The target was a DUF493 domain-containing protein from Succinimonas.

Target sequence: MIAAAFGEVLNFPCSVKFRFIGENSGELHDNVRKFFTEDLRIVPAEIAPGRISKNGRYLTLNVTVEVSSEDMMNTVYREGARVPLVVHVL

Starting minibinder sequence: GEESIRDRIELFLLIPEELADDPEIGALAEGRKEGYSPEEFDSFYRRLDRILDRFDKDFKRIKKSLTPEERREFEEAYKQLRELLRRIAKKLEQ

The two are predicted to dock like this:
């Protein structure tokens, strides 16, 4: 029902932007980078700082990366939220 | 650092801004999104739904202790996420 209703399927590999929202500290960038390079064994094309929360506590990192499969995309959403200092992956 | 209730509010207020700027989420809410599988739509919807559920529970617990401005911000963020989820759910059923 759900997939057929949209009529579109991802053509992997494709470029995807993930939003890693986490605590705004000096280690956040490296923690997110290492998740991709060490755990997933890929190098993101870009990790760019984005929005900062009202009182500066949280930072979004915009990660652009080539995603090779549906399993990889699901892994990023699931395991990315467990990366130290990360609280959500959107 | 330890997360306080006010930290959760600050984090939650950031989320609607991130989603409002995302053209892919807009396309999803309109019922067509190139580049995502149905499993990814469903997974994304469930993550947003859990965030909204947590927000609702936090708000109910602390609403009397919020300043008027914090309450307005909380309520606006809740409304924005609820409407987004409603649009996604409606499109997924079509």
């Amino acid at each position: 029902m759900i997939a057929a209703a949209f009529g579109e399927v991802l053509n992997f590999p494709c470029s995807v932007k993930f939003r890693f929202i986490g605590e705004n500290s000096g280690e956040l960038h490296d923690n997110v980078r290492k998740f991709f390079t060490e755990d997933l064994r890929i190098v993101p094309a870009e990790i760019a700082p984005g929005r900062i929360s009202k009182n500066g506590r949280y930072l979004t990192l915009n990660v652009t990366v080539e995603v090779s499969s549906e399993d990889m995309m699901n892994t990023v959403y699931r395991e990315g939220a467990r990366v130290p200092l990360v609280v959500h992956v959107l | 650092g330890e997360e306080s209730i006010r930290d959760r509010i600050e984090l939650f207020l950031l989320i609607p801004e991130e989603l409002a700027d995302d053209p892919e989420i807009g396309a999803l809410a309109e019922g067509r999104k190139e580049g995502y599988s149905p499993e990814e739509f469903d997974s994304f919807y469930r993550r947003l739904d859990r965030i909204l559920d947590r927000f609702d529970k936090d708000f109910k617990r602390i609403k009397k202790s919020l300043t008027p401005e914090e309450r307005r911000e909380f309520e606006e963020a809740y409304k924005q996420l609820r409407e987004l989820l409603r649009r996604i759910a409606k499109k997924l059923e079509q």

All structures here were modelled, and every effect on binding is a prediction drawn from them, not a measurement.

Round 1. With D21N and Y36P introduced, the binder's predicted affinity fell. Binder Asp21 had formed a salt bridge with target Arg51, which a neutral asparagine cannot keep, while binder Tyr36 lay in a loop with no lasting target contact. The variant could not be placed reliably on the target, and either the lost charge or a proline-stiffened loop might have been responsible. The starting design remained the current lead.

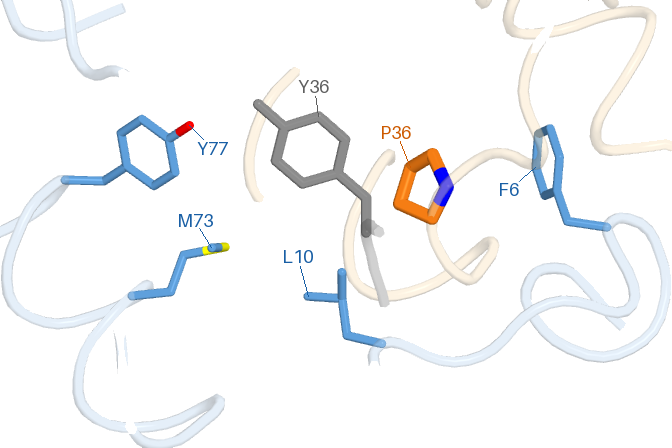
Y36P near target Phe6, Leu10, Met73 and Tyr77, overlaid on the earlier pose, with the old side chain gray, the new one orange and target residues blue. In every panel, a dashed line is a polar contact in that particular model; the text counts only contacts that most of the models share.

Round 2. The E10F, L28M variant was expected to bind much less tightly than the current lead, and it was dropped. Binder Glu10, in the first helix, had hydrogen-bonded to target Ser53 and the backbone of Asn55, Gly56 and Arg57. Phenylalanine cannot make those bonds and may have been too bulky for that loop, though the model gave no dependable pose. Binder Leu28 had made no regular contact.

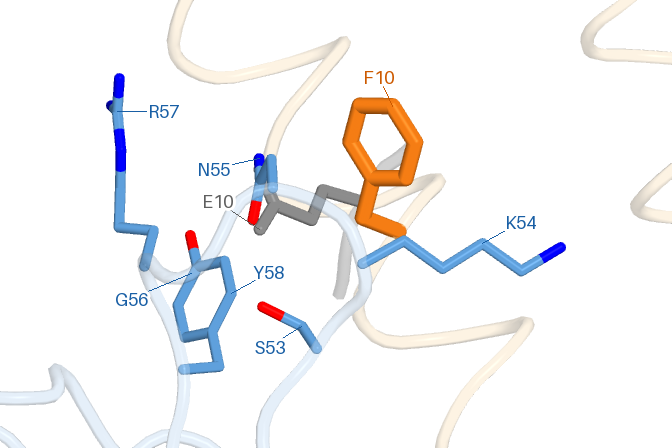
E10F beside target residues Ser53 through Tyr58.

Round 3. The E2T, E17Y variant was predicted to engage the target less strongly than the current lead did. Binder Glu17 had packed against target Arg51 and paired with its charge, whereas binder Glu2 had no steady partner. The new pose was uncertain, but trading an acid for an uncharged ring beside arginine was a plausible cost. Neither replacement was kept.

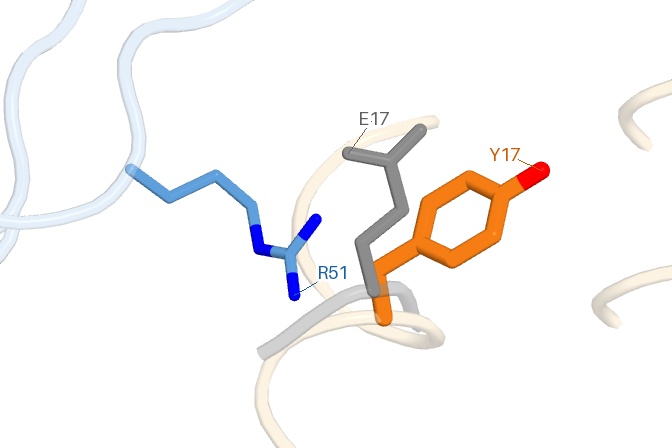
E17Y beside target Arg51.

Round 4. The replacements were G31Y and L48I, and the modelled hold on the target was looser. Neither binder Gly31, in a loop, nor Leu48, in the third helix, had touched the target consistently. With no trustworthy pose, contacts could not explain the result, and the pair was discarded.

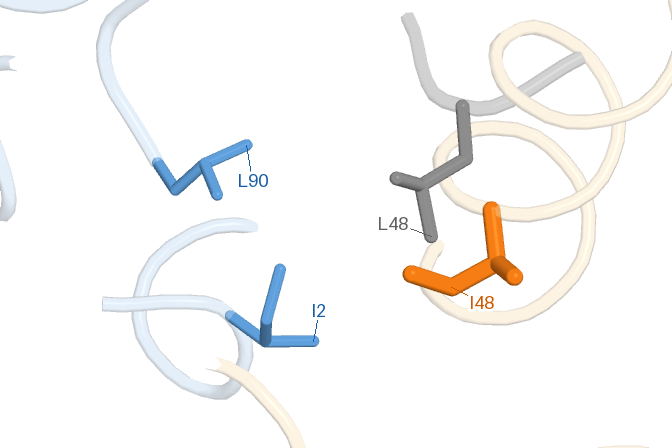
L48I near target Ile2 and Leu90.

Round 5. With E10A, E40F and K91L introduced, predicted affinity held about steady, and the current lead stood. Binder Ala10 gave up the glutamate's hydrogen bonds and only packed against target Asn55. Binder position 40 went from resting on target Leu10 to grazing Tyr77, and position 91 stayed out of contact. New hydrogen bonds, from binder Asp7 to target Asn55 and from binder Glu18 to the target Arg51 backbone, may have compensated. Glu10 thus appeared dispensable in this combination, hinting that round 2 involved more than lost bonds.

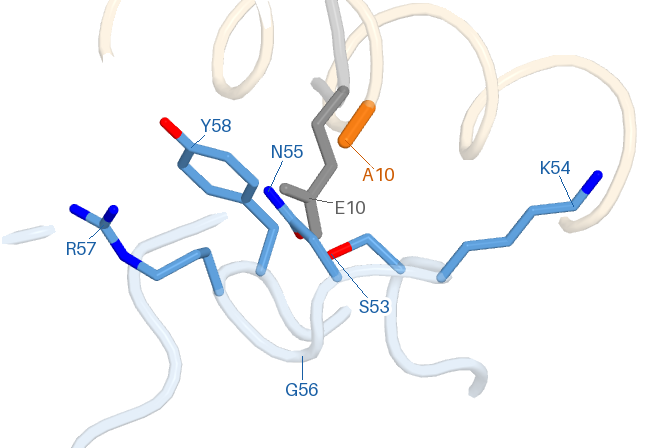
E10A beside target residues Ser53 through Tyr58.

Round 6. The D7E, L19N, L92F variant was predicted to bind far less tightly than the current lead, and it was set aside. Binder Asp7 had salt-bridged to target Arg57 and packed against Tyr58; glutamate keeps the charge but extends its reach. Binder Leu19 had offered target Leu90 a hydrophobic surface that asparagine lacks, and binder Leu92 had no stable contact. No reliable pose emerged, and the blame could not be divided.

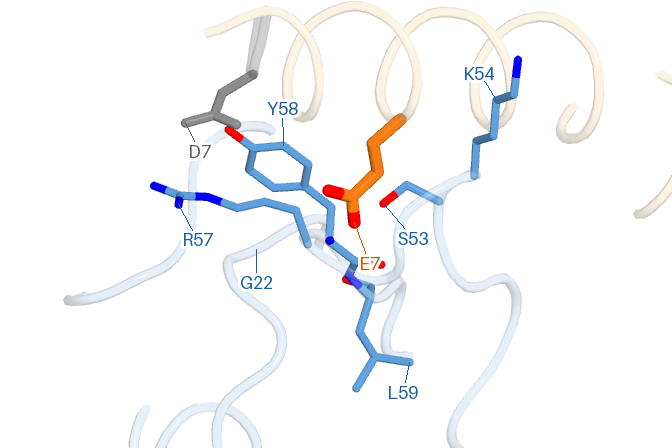
D7E, overlaid on the earlier pose, near target Ser53, Lys54, Arg57 and Tyr58.

Round 7. The E17W, F41K variant was predicted to engage the target much less strongly than the current lead did, and was not kept. Its placement was uncertain. As in round 3, a ring replaced the binder acid facing target Arg51. Binder Phe41 had only brushed target Phe6, but a charge in place of its hydrophobic ring might also have unsettled the binder's fold.

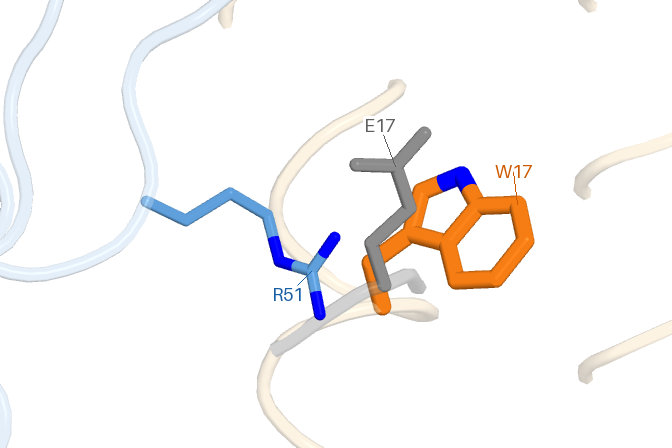
E17W beside target Arg51.

Round 8. The replacements were R47Q and D49N, and the predicted hold was much tighter. Both removed a charge from the binder's third helix, yet Gln47 lay against target Tyr77 as arginine had, and position 49 still had no partner. The pose shifted, however. Binder Leu14 gained packing on target Tyr58, and binder Glu18 gained hydrogen bonds to target Asn62 and the Arg51 backbone while losing its packing on Arg19. Binder Glu17 lost its salt bridge to Arg51. The reseating may explain the gain, though neither replacement could be credited alone. This variant became the current lead.

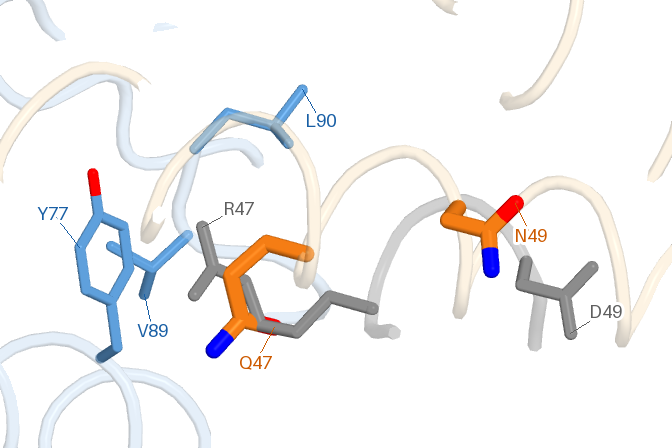
R47Q and D49N near target Tyr77, Val89 and Leu90.

Round 9. With L14H, E17D and E18V introduced, predicted affinity rose, and all three were carried forward. Binder Leu14 had packed on target Arg51, Ser53, Tyr58 and Leu59. Histidine packed on Ile21, Arg51, Ile52 and Ser53 and added a hydrogen bond to target Thr60, so a polar ring seemed to suit this partly polar patch. Binder Asp17 rested against target Arg51, where Glu17 had made a hydrogen bond through its backbone. Binder Val18 lost the glutamate's hydrogen bonds but kept the packing on target Thr60. The individual contributions were not separated.

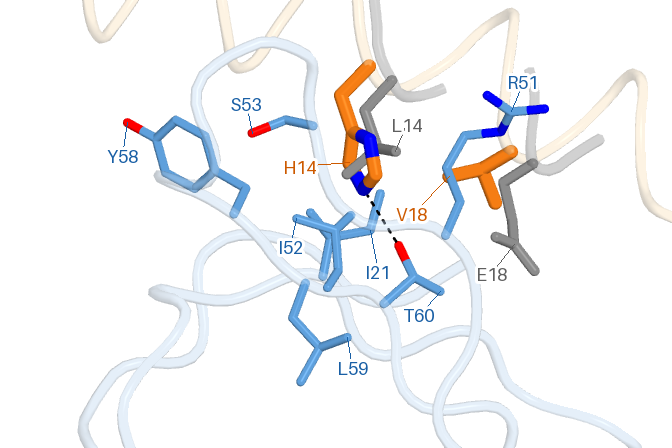
L14H and E18V among target Ile21, Arg51, Ser53, Tyr58 and Thr60.

Round 10. The Y45R, R46Y, R50S variant was expected to bind about as tightly as the current lead, which was retained. None of these third-helix binder positions held a target contact before or after. Binder Glu24 left target Lys17, and binder Glu39 moved away from the like-charged target Glu70, changes that may have offset each other.

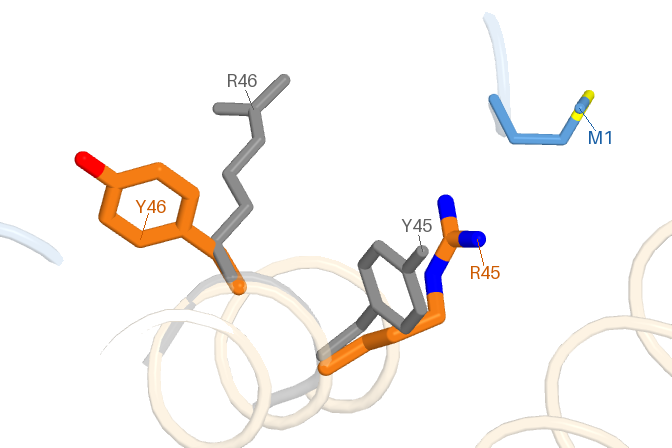
Y45R and R46Y near target Met1.

Round 11. The D42L, R46Y variant was predicted to engage the target about as strongly as the current lead did, and was not adopted. In a shifted pose, two previously unengaged binder positions reached the start of the target chain: Leu42 packed on Ala4 and Phe6, and Tyr46 hydrogen-bonded to the backbone of Ile2 and Ala4. But binder Asp22 and Glu24 lost target Lys17, and binder Ile25 lost target Arg19, so one patch was apparently traded for another.

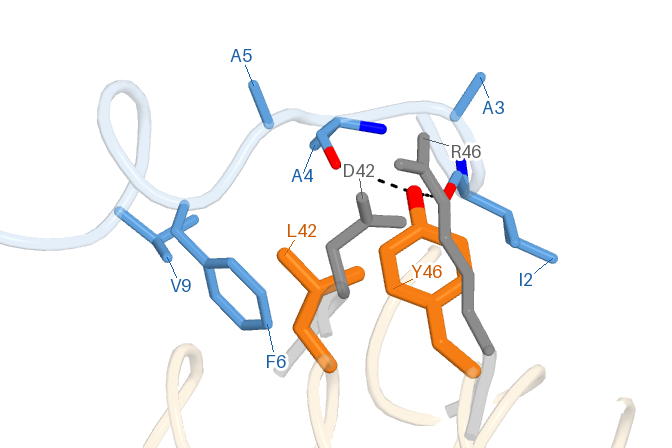
D42L and R46Y near target residues Ile2 through Phe6 and Val9.

Round 12. The replacements were E24I, P38L and I51K, and the modelled hold was looser. Binder Ile24 lost the glutamate's salt bridge to target Arg19 and its packing on Lys17, while binder position 38 lost a faint contact with target Asn11. Binder Ile51 had packed on target His88 and Leu90. In the shifted pose, lysine kept Leu90 and hydrogen-bonded to the target Lys17 backbone, but brought its positive charge close to Arg19. Removing an acid and adding a base probably both suited this basic patch poorly. The current lead stayed.

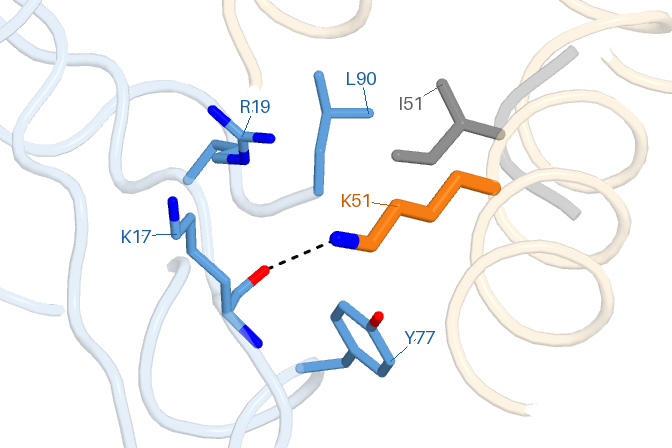
I51K near target Lys17, Arg19, Tyr77 and Leu90, with the old binder overlaid on the new pose.

Round 13. With Y45R and F59Y introduced, predicted affinity rose, and the variant became the current lead. Neither binder position contacted the target steadily in either form. Binder Glu39 drew away from target Glu70, possibly easing repulsion, but that had also happened in round 10, which included Y45R and brought no gain. The contacts left the improvement largely unexplained.

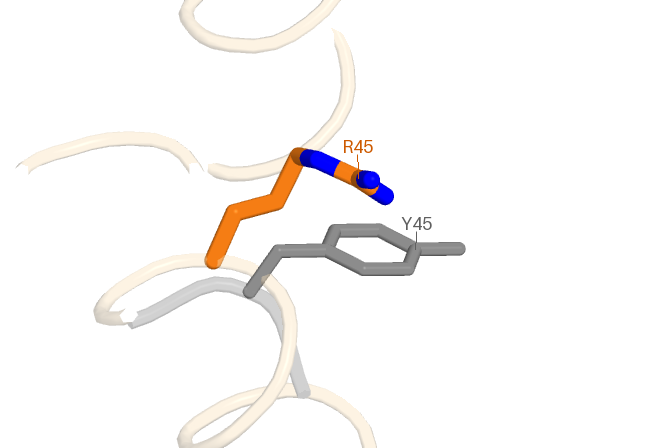
Y45R, with no target residue close enough to be drawn.

Round 14. The D7N, R50S variant was predicted to bind less tightly than the current lead, and it was dropped. Binder Asn7 still packed on target Arg57, but a hydrogen bond replaced the salt bridge, probably a weaker link. Binder position 50 remained without a partner. Elsewhere, binder Glu39 returned toward target Glu70, and binder Glu40 and Ser43 lost target Val16 and Met73, respectively.

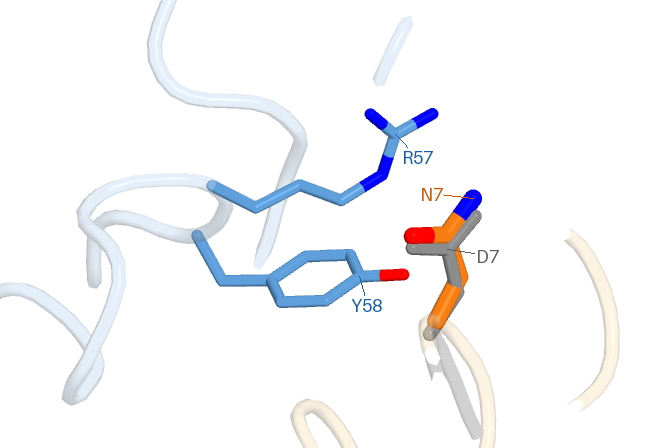
D7N beside target Arg57 and Tyr58.

Round 15. The D21N, R50S variant was predicted to engage the target far less strongly than the current lead did, and was discarded. Binder Asn21 merely packed on target Arg51, where aspartate had formed a salt bridge. New bridges from binder Asp17 to target Arg51 and binder Glu24 to target Arg19 evidently did not make up for it. Together with round 1, this pointed to the charge at position 21, although D21N was never tried alone.

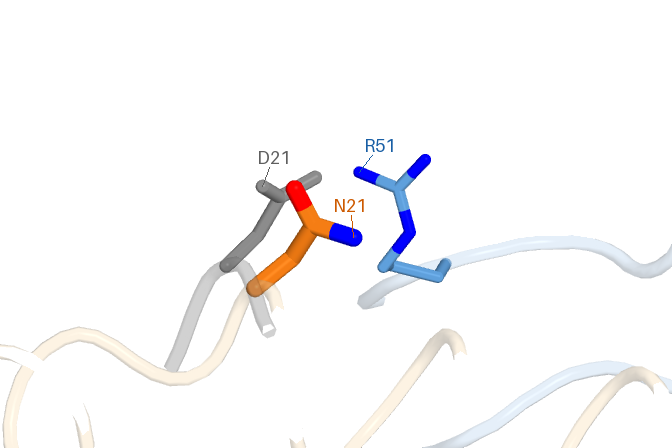
D21N beside target Arg51.

Round 16. The replacements were D42L and R46Y, now on the lead from round 13, and the predicted hold was looser. Unlike in round 11, neither new binder side chain found a lasting contact. Binder Arg46's slight touch on target Glu70 disappeared, as did binder Ser43's packing on target Met73. The pair's earlier contacts seemed to depend on the surrounding design and pose, and it was not kept.

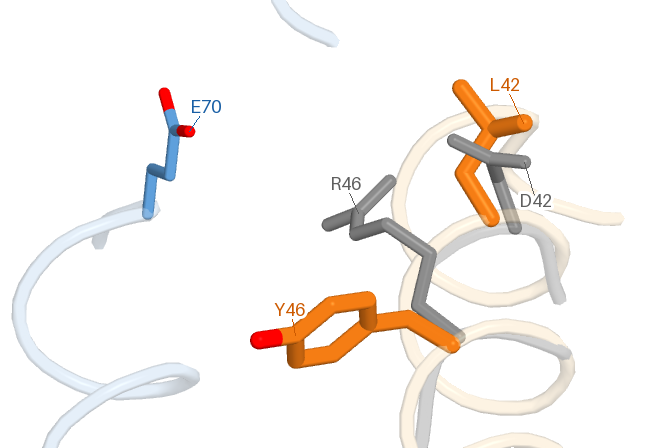
R46Y and D42L near target Glu70.

Round 17. With S43A, R50S and F55L introduced, predicted affinity fell, and the current lead was retained. Binder Ala43 packed on target Met73 and Tyr77 just as serine had, binder Leu55 lost the phenylalanine's marginal contact with target His88, and position 50 stayed unengaged. These small changes explained little. R50S had featured in three variants predicted to be weaker and one that was about level, so it could have carried a cost of its own.

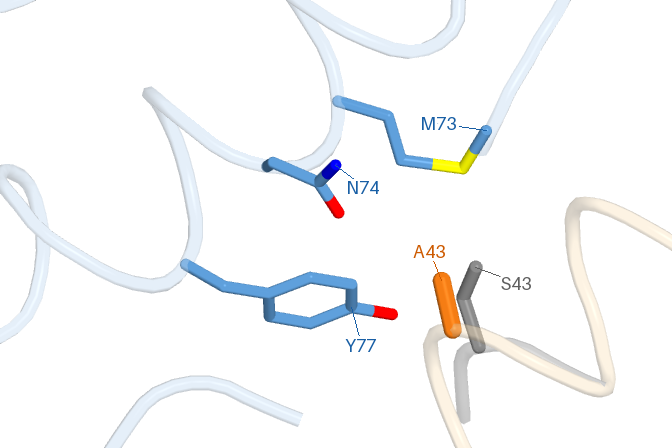
S43A beside target Met73, Asn74 and Tyr77.

The best design overall came from round 13 and carried L14H, E17D, E18V, Y45R, R47Q, D49N and F59Y. It had a confidently modelled interface and was predicted to bind far more strongly than the starting design.

Final sequence: GEESIRDRIELFLHIPDVLADDPEIGALAEGRKEGYSPEEFDSFRRQLNRILDRFDKDYKRIKKSLTPEERREFEEAYKQLRELLRRIAKKLEQ

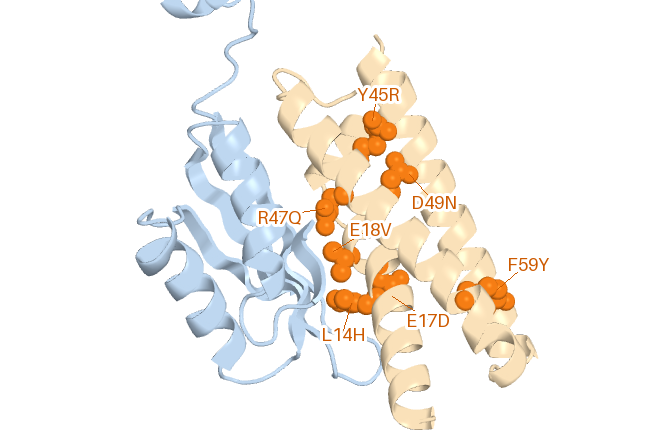
The whole final complex, with the target pale blue, the binder pale orange and side chains that differ from the start as orange spheres.

Overall, the predictions favored a binder that met the target's basic residues with acids: Asp7 for target Arg57, Asp21 for target Arg51, and Asp22 and Glu24 for the target's Lys17 and Arg19 patch. Along the binder's first helix, they favored histidine at 14 and compact side chains at 17 and 18, facing target Arg51 and Thr60. Binder Glu10 bonded to the target's Ser53 to Arg57 loop, though alanine was tolerated in one combination. Hydrophobic binder residues covered the target's end strand, with Leu11 on Val87 and His88, and Phe44, Leu48 and Ile51 on Leu90. Uncharged binder Ser43 and Gln47 lay against target Tyr77.

The predictions argued against aromatic rings at binder positions 10 and 17, neutralizing Asp7 or Asp21, and placing a positive charge near target Arg19. Because replacements always came in groups, each of these preferences remained an inference.